# Fitting a nanobody to a DUF192 protein

The nanobody covers a largely hydrophobic patch of strands, with neighbouring loops and part of a helix, on a DUF192 domain-containing protein from Gammaproteobacteria.

Target: MKRSLFSIILLATTYQASAEPCMVIFEHGQLITLPAAVTQADQVKGMSGDNSSTGLILAWKTAEPRAVWMKDTSNQLTAAFIGADGVIQSIQDMQPNTDTAHSSLHPTIAIIEMRTEKFKQFRLSKGDKIISSQCFPLK

Starting nanobody: QLQLVESGGGLVQAGGSLRLSCTASGSTYAMGWFRQGPGKEREFVAVITSNGGNTYYVDSVKGRFTISRDNAKNTLYLQMNSLKSEDTAVYYCAAKETPEDTLWRYWGKGTRVTVSS

Structure prediction before any mutation:
Amino acid sequence: MKRSLFSIILLATTYQASAEPCMVIFEHGQLITLPAAVTQADQVKGMSGDNSSTGLILAWKTAEPRAVWMKDTSNQLTAAFIGADGVIQSIQDMQPNTDTAHSSLHPTIAIIEMRTEKFKQFRLSKGDKIISSQCFPLK
Amino acid sequence: QLQLVESGGGLVQAGGSLRLSCTASGSTYAMGWFRQGPGKEREFVAVITSNGGNTYYVDSVKGRFTISRDNAKNTLYLQMNSLKSEDTAVYYCAAKETPEDTLWRYWGKGTRVTVSS
Repeated sequence: MKRSLFSIILLATTYQASAEPCMVIFEHGQLITLPAAVTQADQVKGMSGDNSSTGLILAWKTAEPRAVWMKDTSNQLTAAFIGADGVIQSIQDMQPNTDTAHSSLHPTIAIIEMRTEKFKQFRLSKGDKIISSQCFPLK
Repeated sequence: QLQLVESGGGLVQAGGSLRLSCTASGSTYAMGWFRQGPGKEREFVAVITSNGGNTYYVDSVKGRFTISRDNAKNTLYLQMNSLKSEDTAVYYCAAKETPEDTLWRYWGKGTRVTVSS
């Protein structure tokens, strides 16, 4: 009888869709709740292939230069780049399905990516400040 | 649609306390207090979520104001202590039904708080 080495093939088909929501609150009362991308894999994926979600918060533990792109992203998004002090440093509209890198102008601890039409409803501008966040530290 | 009714406003001396209430006609994801002082734009005061009771305050009221809610009564509270003349305003209750709401869609008519020196 031929001894087959059955490596235990663990079919790790376990699916866990648990992007924990991140709540951020701006000093003027805008309350945004979006999924957080806190792993490199989720941050690289961003909203690629997502045609239905409102947006995503890319979050880090430290503020560094960041960039995002719209590869495989069919909706126009707006990105608000957040400094370590919680202040919006820049707001950039991003065209669908482009390879253009949208870079931060300052060290960035979080990026709020949202469908442009939804983002406009919050009436946020450069200089507006986050006073609380559930998924990234504020100084 | 969801209705919000504030109560508890009045005249109070500086250093005093006041408790505001807001009753909602149904369930909410988040409720908050905003205020508008004379000649000023409406400003955020505090918010509480229905899950876990997470609370957030504007810096000018931290340590003096406490937001809370009673989910069984669909009622939001604002306990205001150590009141100052700058707290004089019409206080508005606001609500979001779901996390996906982009705006504070529902508003009460407001309750007036006057802090005399």

All structures and changes in binding here are computed, not measured. Each step alters the template, the best design so far. Swapped residues belong to the binder, and the residues they touch to the target. Numbering is sequential along each chain.

## Step 1

Binder Tyr56 rests on target Met23, Ile25 and Ser132, while Lys96 lies against Leu31 and hydrogen-bonds to its backbone. Is it true that asparagine in place of Tyr56, with phenylalanine in place of Lys96, weakens binding?

Result: Yes, predicted binding is far weaker. No reliable pose emerges, though asparagine probably covers the hydrophobic patch poorly.

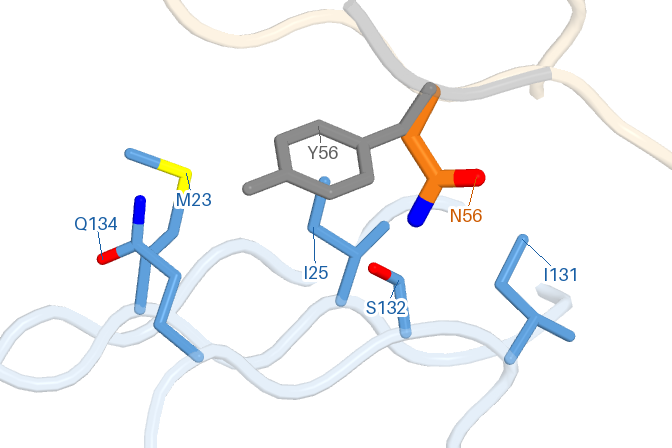
Asparagine (orange) in place of Tyr56 (gray), with target Met23, Ile25 and Ser132 (blue). In every panel, a dashed line is a polar contact in that particular model; some don't hold up in repeat predictions, and the text doesn't count them.

## Step 2

Tyr29 hydrogen-bonds to target Thr33, and Val47 touches Leu31. Is binding diminished with isoleucine in place of Tyr29 and tryptophan in place of Val47?

Result: Yes, greatly, in a prediction that leaves the pose uncertain. A lost hydrogen bond or crowding by tryptophan could be responsible.

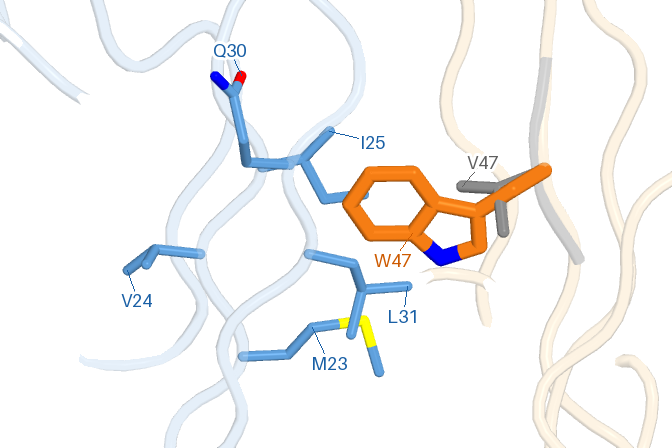
Tryptophan in place of Val47, with target Ile25 and Leu31.

## Step 3

Thr49 touches target Met23, and Tyr56 covers Met23, Ile25 and Ser132. Alanine in place of Thr49, phenylalanine in place of Tyr56: gain, loss or wash?

Result: A predicted wash, so the template stays. Both keep their contacts, and Phe56 also reaches Ser133 and Gln134, suggesting that neither hydroxyl is essential.

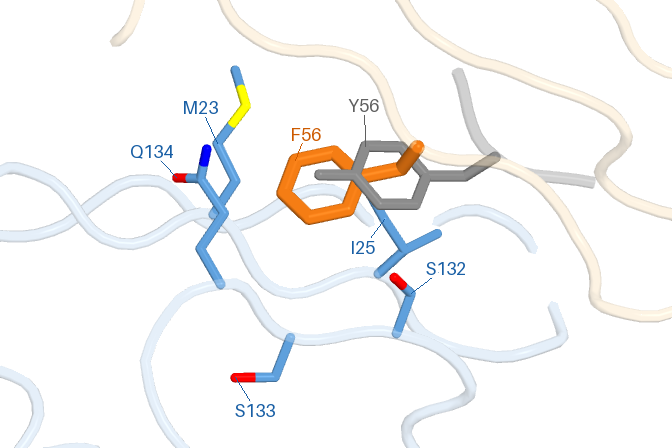
Phenylalanine in place of Tyr56, with target Met23, Ile25 and Ser132.

## Step 4

Tyr29 hydrogen-bonds to target Thr33, and Asn54 grazes Gln134. What happens with arginine in place of Tyr29 and aspartate in place of Asn54?

Result: Predicted binding falls sharply, with no dependable pose. Either new charge may be costly near the hydrophobic patch.

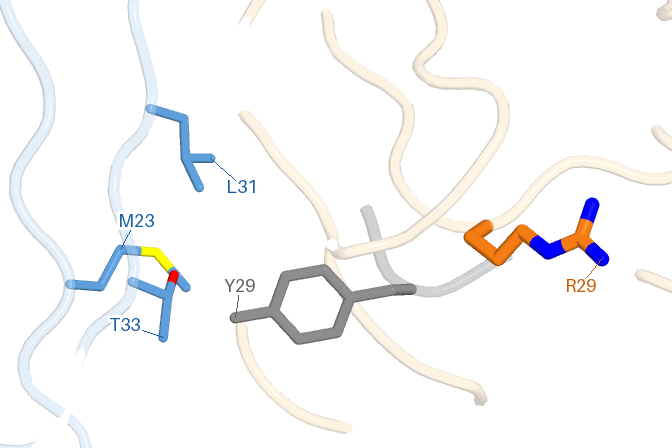
Arginine in place of Tyr29, with target Met23, Leu31 and Thr33.

## Step 5

Lys96 holds target Leu31; Thr102 touches Lys118 and Phe122 and hydrogen-bonds to Gln121. Is binding better with isoleucine in place of Lys96 and phenylalanine in place of Thr102, or not?

Result: No, it is predicted to be far worse. The pose is unresolved, but phenylalanine may be too large for threonine's niche.

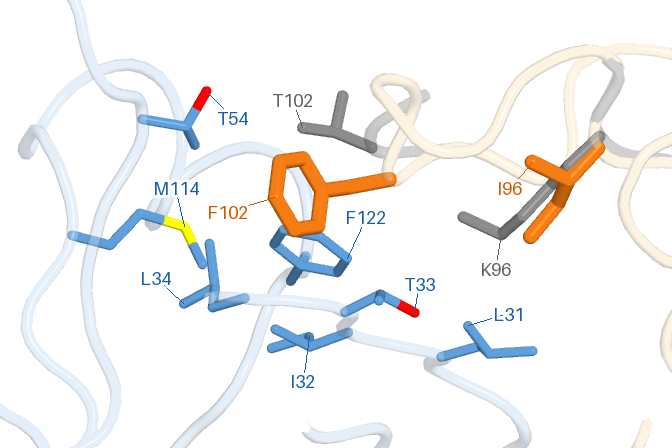
Isoleucine and phenylalanine in place of Lys96 and Thr102, with target Leu31 and Phe122.

## Step 6

Pro99 rests on target Thr33, and Thr102 meets Lys118, Gln121 and Phe122. Does the nanobody bind more poorly with tyrosine in place of Pro99 and tryptophan in place of Thr102?

Result: Yes, modelled binding is much poorer, without a trustworthy pose. Bulky rings may keep this binder loop from seating.

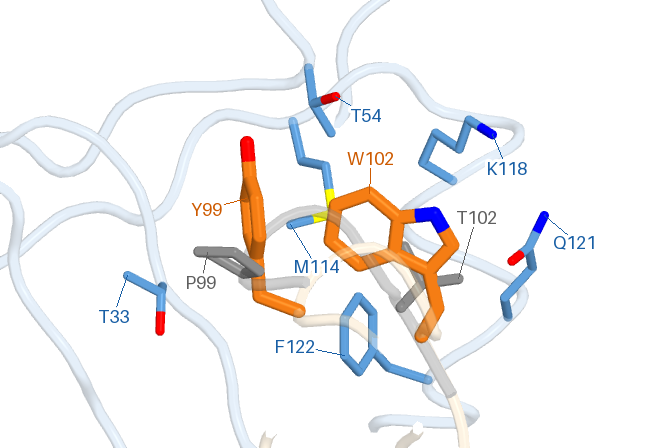
Tyrosine and tryptophan in place of Pro99 and Thr102, with target Thr33 and Phe122.

## Step 7

Ala30 skims target Leu31, which Lys96 both touches and hydrogen-bonds to. Does methionine in place of both Ala30 and Lys96 diminish binding?

Result: Yes, computed binding drops steeply. There is no reliable pose to explain why.

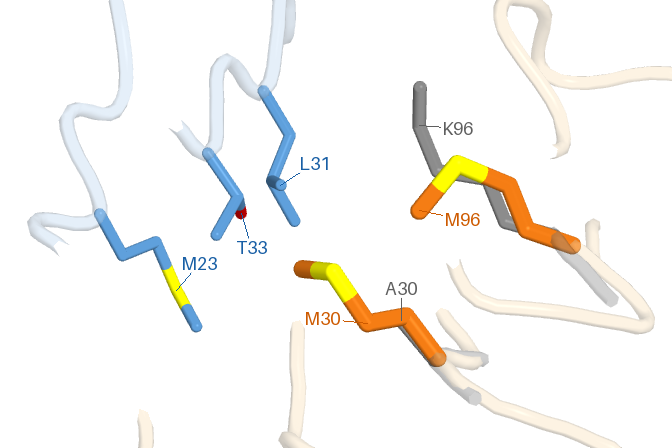
Methionines in place of Ala30 and Lys96, with target Leu31.

## Step 8

Tyr29 hydrogen-bonds to target Thr33; Trp104 touches Leu31 and hydrogen-bonds to the backbone of target Gly29. Phenylalanine in place of Tyr29, tyrosine in place of Trp104: gain, loss or wash?

Result: A predicted gain, and both swaps enter the template. Phe29 trades its hydrogen bond for contact with Met23, and Tyr104 keeps the backbone bond, while binder Phe44 loses Ile131. The smaller ring at 104 may fit better, but the contacts offer no clear explanation.

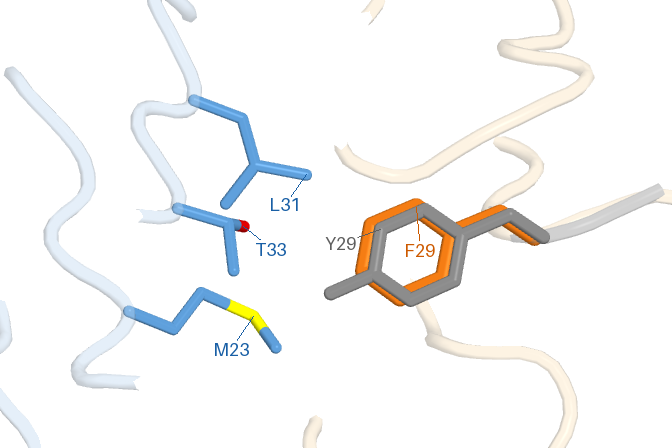
Phenylalanine in place of Tyr29, with target Met23 and Thr33.

## Step 9

Thr49 touches target Met23, whereas Glu100 has no steady partner. What happens with arginine in place of Thr49 and aspartate in place of Glu100?

Result: Predicted binding decreases greatly, and the pose becomes uncertain. A long, charged arginine probably sits badly against nonpolar Met23.

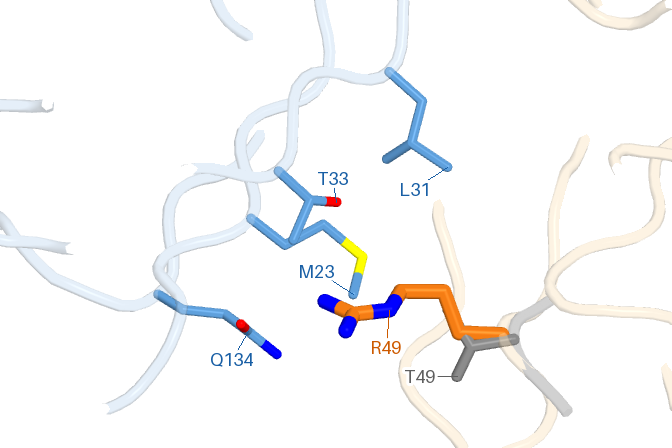
Arginine in place of Thr49, with target Met23 and Leu31.

## Step 10

Lys96 now only hydrogen-bonds to the backbone of target Leu31, and Glu100 remains unpartnered. Is binding better with isoleucine in place of Lys96 and aspartate in place of Glu100, or not?

Result: Better, by prediction, and both swaps join the template. Ile96 lies against Leu31, and Asp100 brushes target Thr54. Binder Thr102 leaves Gln121 and Phe122 to touch Leu31 and take over the backbone bond. Binder Asp101 gains a salt bridge to Lys118, though Phe44 loses Ile25.

The loop seems to settle into a better arrangement. Both swaps appeared in losing pairs, which casts suspicion on their earlier companions, binder Phe102 and Arg49.

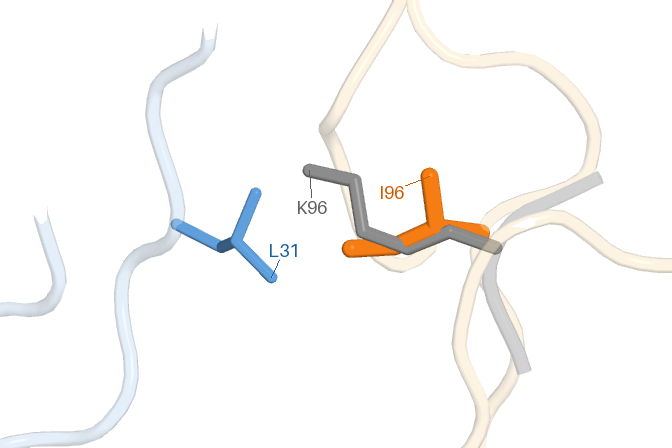
Isoleucine in place of Lys96, with target Leu31.

## Step 11

Tyr56 covers target Met23, Ile25 and Ser132, and Asp100 brushes Thr54. Is it true that aspartate in place of Tyr56, with serine in place of Asp100, weakens binding?

Result: Yes, predicted binding is far weaker, with no settled pose. As in step 1, a small polar side chain at 56 probably suits the hydrophobic patch poorly.

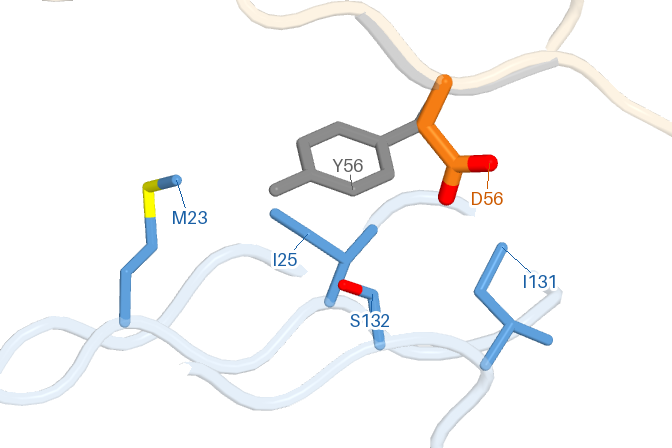
Aspartate in place of Tyr56, with target Met23 and Ile25.

## Step 12

Thr102 and Tyr104 touch target Leu31 and Gly29 respectively, each hydrogen-bonding to the backbone. Is binding diminished with methionine in place of Thr102 and leucine in place of Tyr104?

Result: Yes, computed binding is much diminished, and no pose is convincing. Neither new side chain can replace those hydrogen bonds, a likely cause.

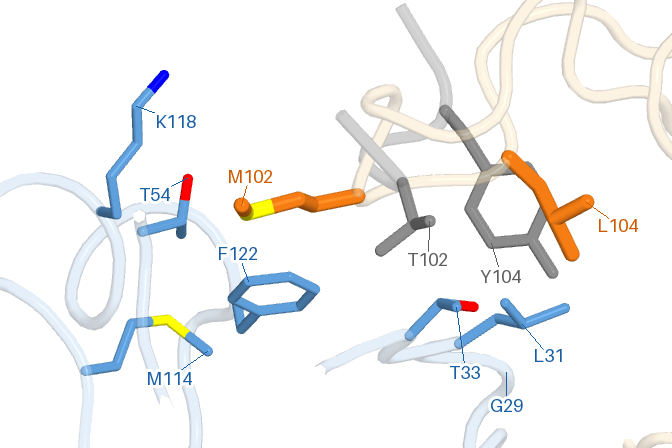
Methionine and leucine in place of Thr102 and Tyr104, with target Gly29 and Leu31.

## Step 13

Asn54 now rests on target Met23, and Pro99 grazes Thr33. Aspartate in place of Asn54, leucine in place of Pro99: gain, loss or wash?

Result: A modelled wash, leaving the template unchanged. Asp54 only skims Met23 and Gln134, perhaps offsetting closer contact of Leu99 with Thr33 and binder Phe29 with Leu31. Tolerance of Asp54 points toward Arg29 as the trouble in step 4.

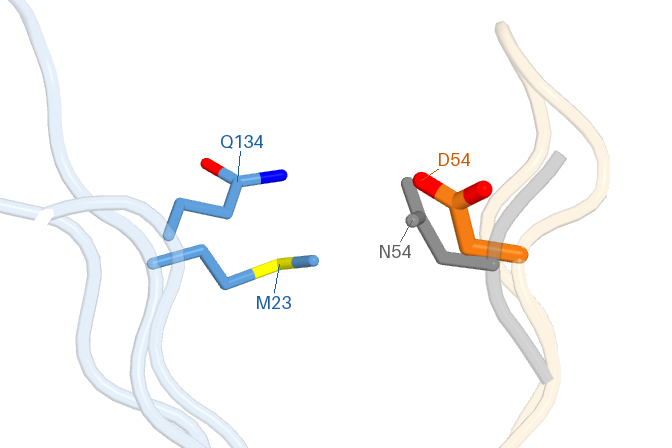
Aspartate in place of Asn54, with target Met23 and Gln134.

## Step 14

Tyr56 still covers target Met23, Ile25 and Ser132, and Pro99 grazes Thr33. What happens with proline in place of Tyr56 and leucine in place of Pro99?

Result: Predicted binding stays about level, and neither swap is kept. Pro56 meets Ile25, Ile131 and Ser132, while Leu99 skims Thr33. Binder Val47 reaches Ile25, and Asn54 hydrogen-bonds to Ser132. Nonpolar contact at 56 apparently matters more than aromaticity.

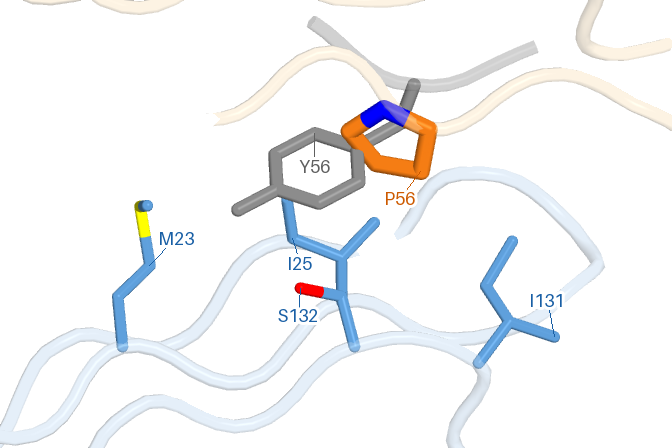
Proline in place of Tyr56, with target Ile25, Ile131 and Ser132.

## Step 15

Ala30 and Val47 both lightly touch target Leu31. Is binding better with valine in place of Ala30 and leucine in place of Val47, or not?

Result: No, it is predicted to be worse. Val30 meets Leu31, Leu47 meets Ile25, and binder Tyr56 adds contact with Ile131 and a hydrogen bond to Ser132. However, binder Tyr104 no longer rests against Gly29, and Arg105 loses a hydrogen bond to Gln121. The added bulk may shift the nanobody.

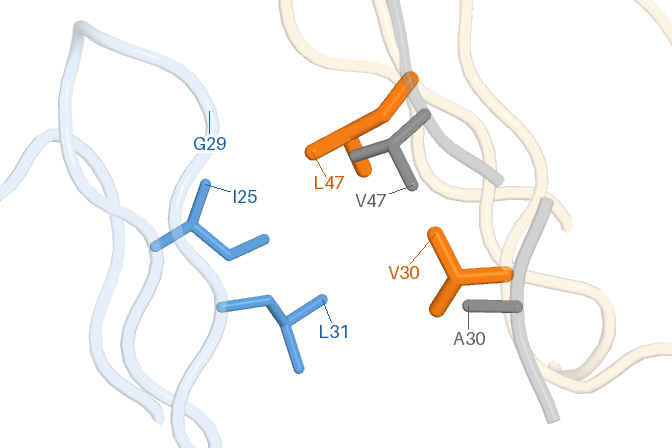
Valine and leucine in place of Ala30 and Val47, with target Ile25 and Leu31.

## Step 16

Phe29 now only grazes target Met23, Leu31 and Thr33, and Thr55 has no steady partner. Does the nanobody bind more poorly with tyrosine in place of Phe29 and alanine in place of Thr55?

Result: No, it is predicted to bind more strongly, and both swaps are kept. Tyr29 regains its hydrogen bond to Thr33, the likeliest reason, although Ala55, still without a partner, could act indirectly.

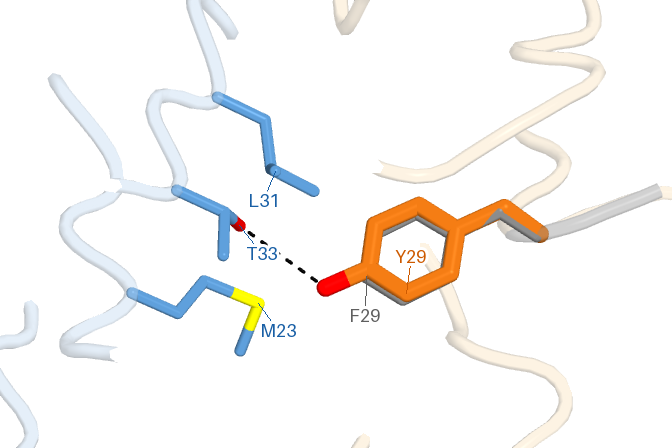
Tyrosine in place of Phe29, with target Met23, Leu31 and Thr33.

## What does this target want from a binder?

The best design comes from step 16 and is predicted to bind far better than the start, from which it differs by Ala55, Ile96, Asp100 and Tyr104.

Final nanobody: QLQLVESGGGLVQAGGSLRLSCTASGSTYAMGWFRQGPGKEREFVAVITSNGGNAYYVDSVKGRFTISRDNAKNTLYLQMNSLKSEDTAVYYCAAIETPDDTLYRYWGKGTRVTVSS

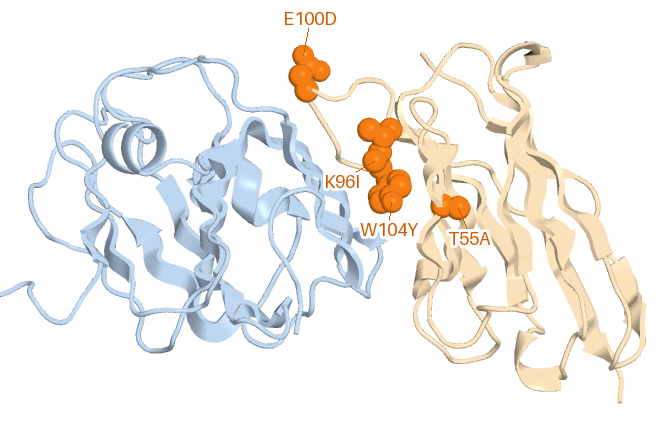
The final complex, target pale blue and binder pale orange, with side chains that differ from the start as orange spheres.

The predictions favor nonpolar cover for the target's strands: tyrosine, phenylalanine or proline at binder position 56 over Ile25, a small residue at 49 against Met23, and isoleucine at 96 on Leu31. Binder Phe44 covers the target's His28 and Gly29.

Around that core, they favor hydrogen bonds from binder Tyr29 to Thr33, and from Thr102 and Tyr104 to the target's backbone. On the target's helix, Lys118 pairs with binder Asp101, Gln121 bonds to Arg105, and Gln121 and Phe122 support Leu103.

They disfavor bulk at binder positions 30, 47 and 102, arginine at 29 or 49, and asparagine or aspartate at 56. Because every step pairs two swaps, these single-position preferences remain inferences.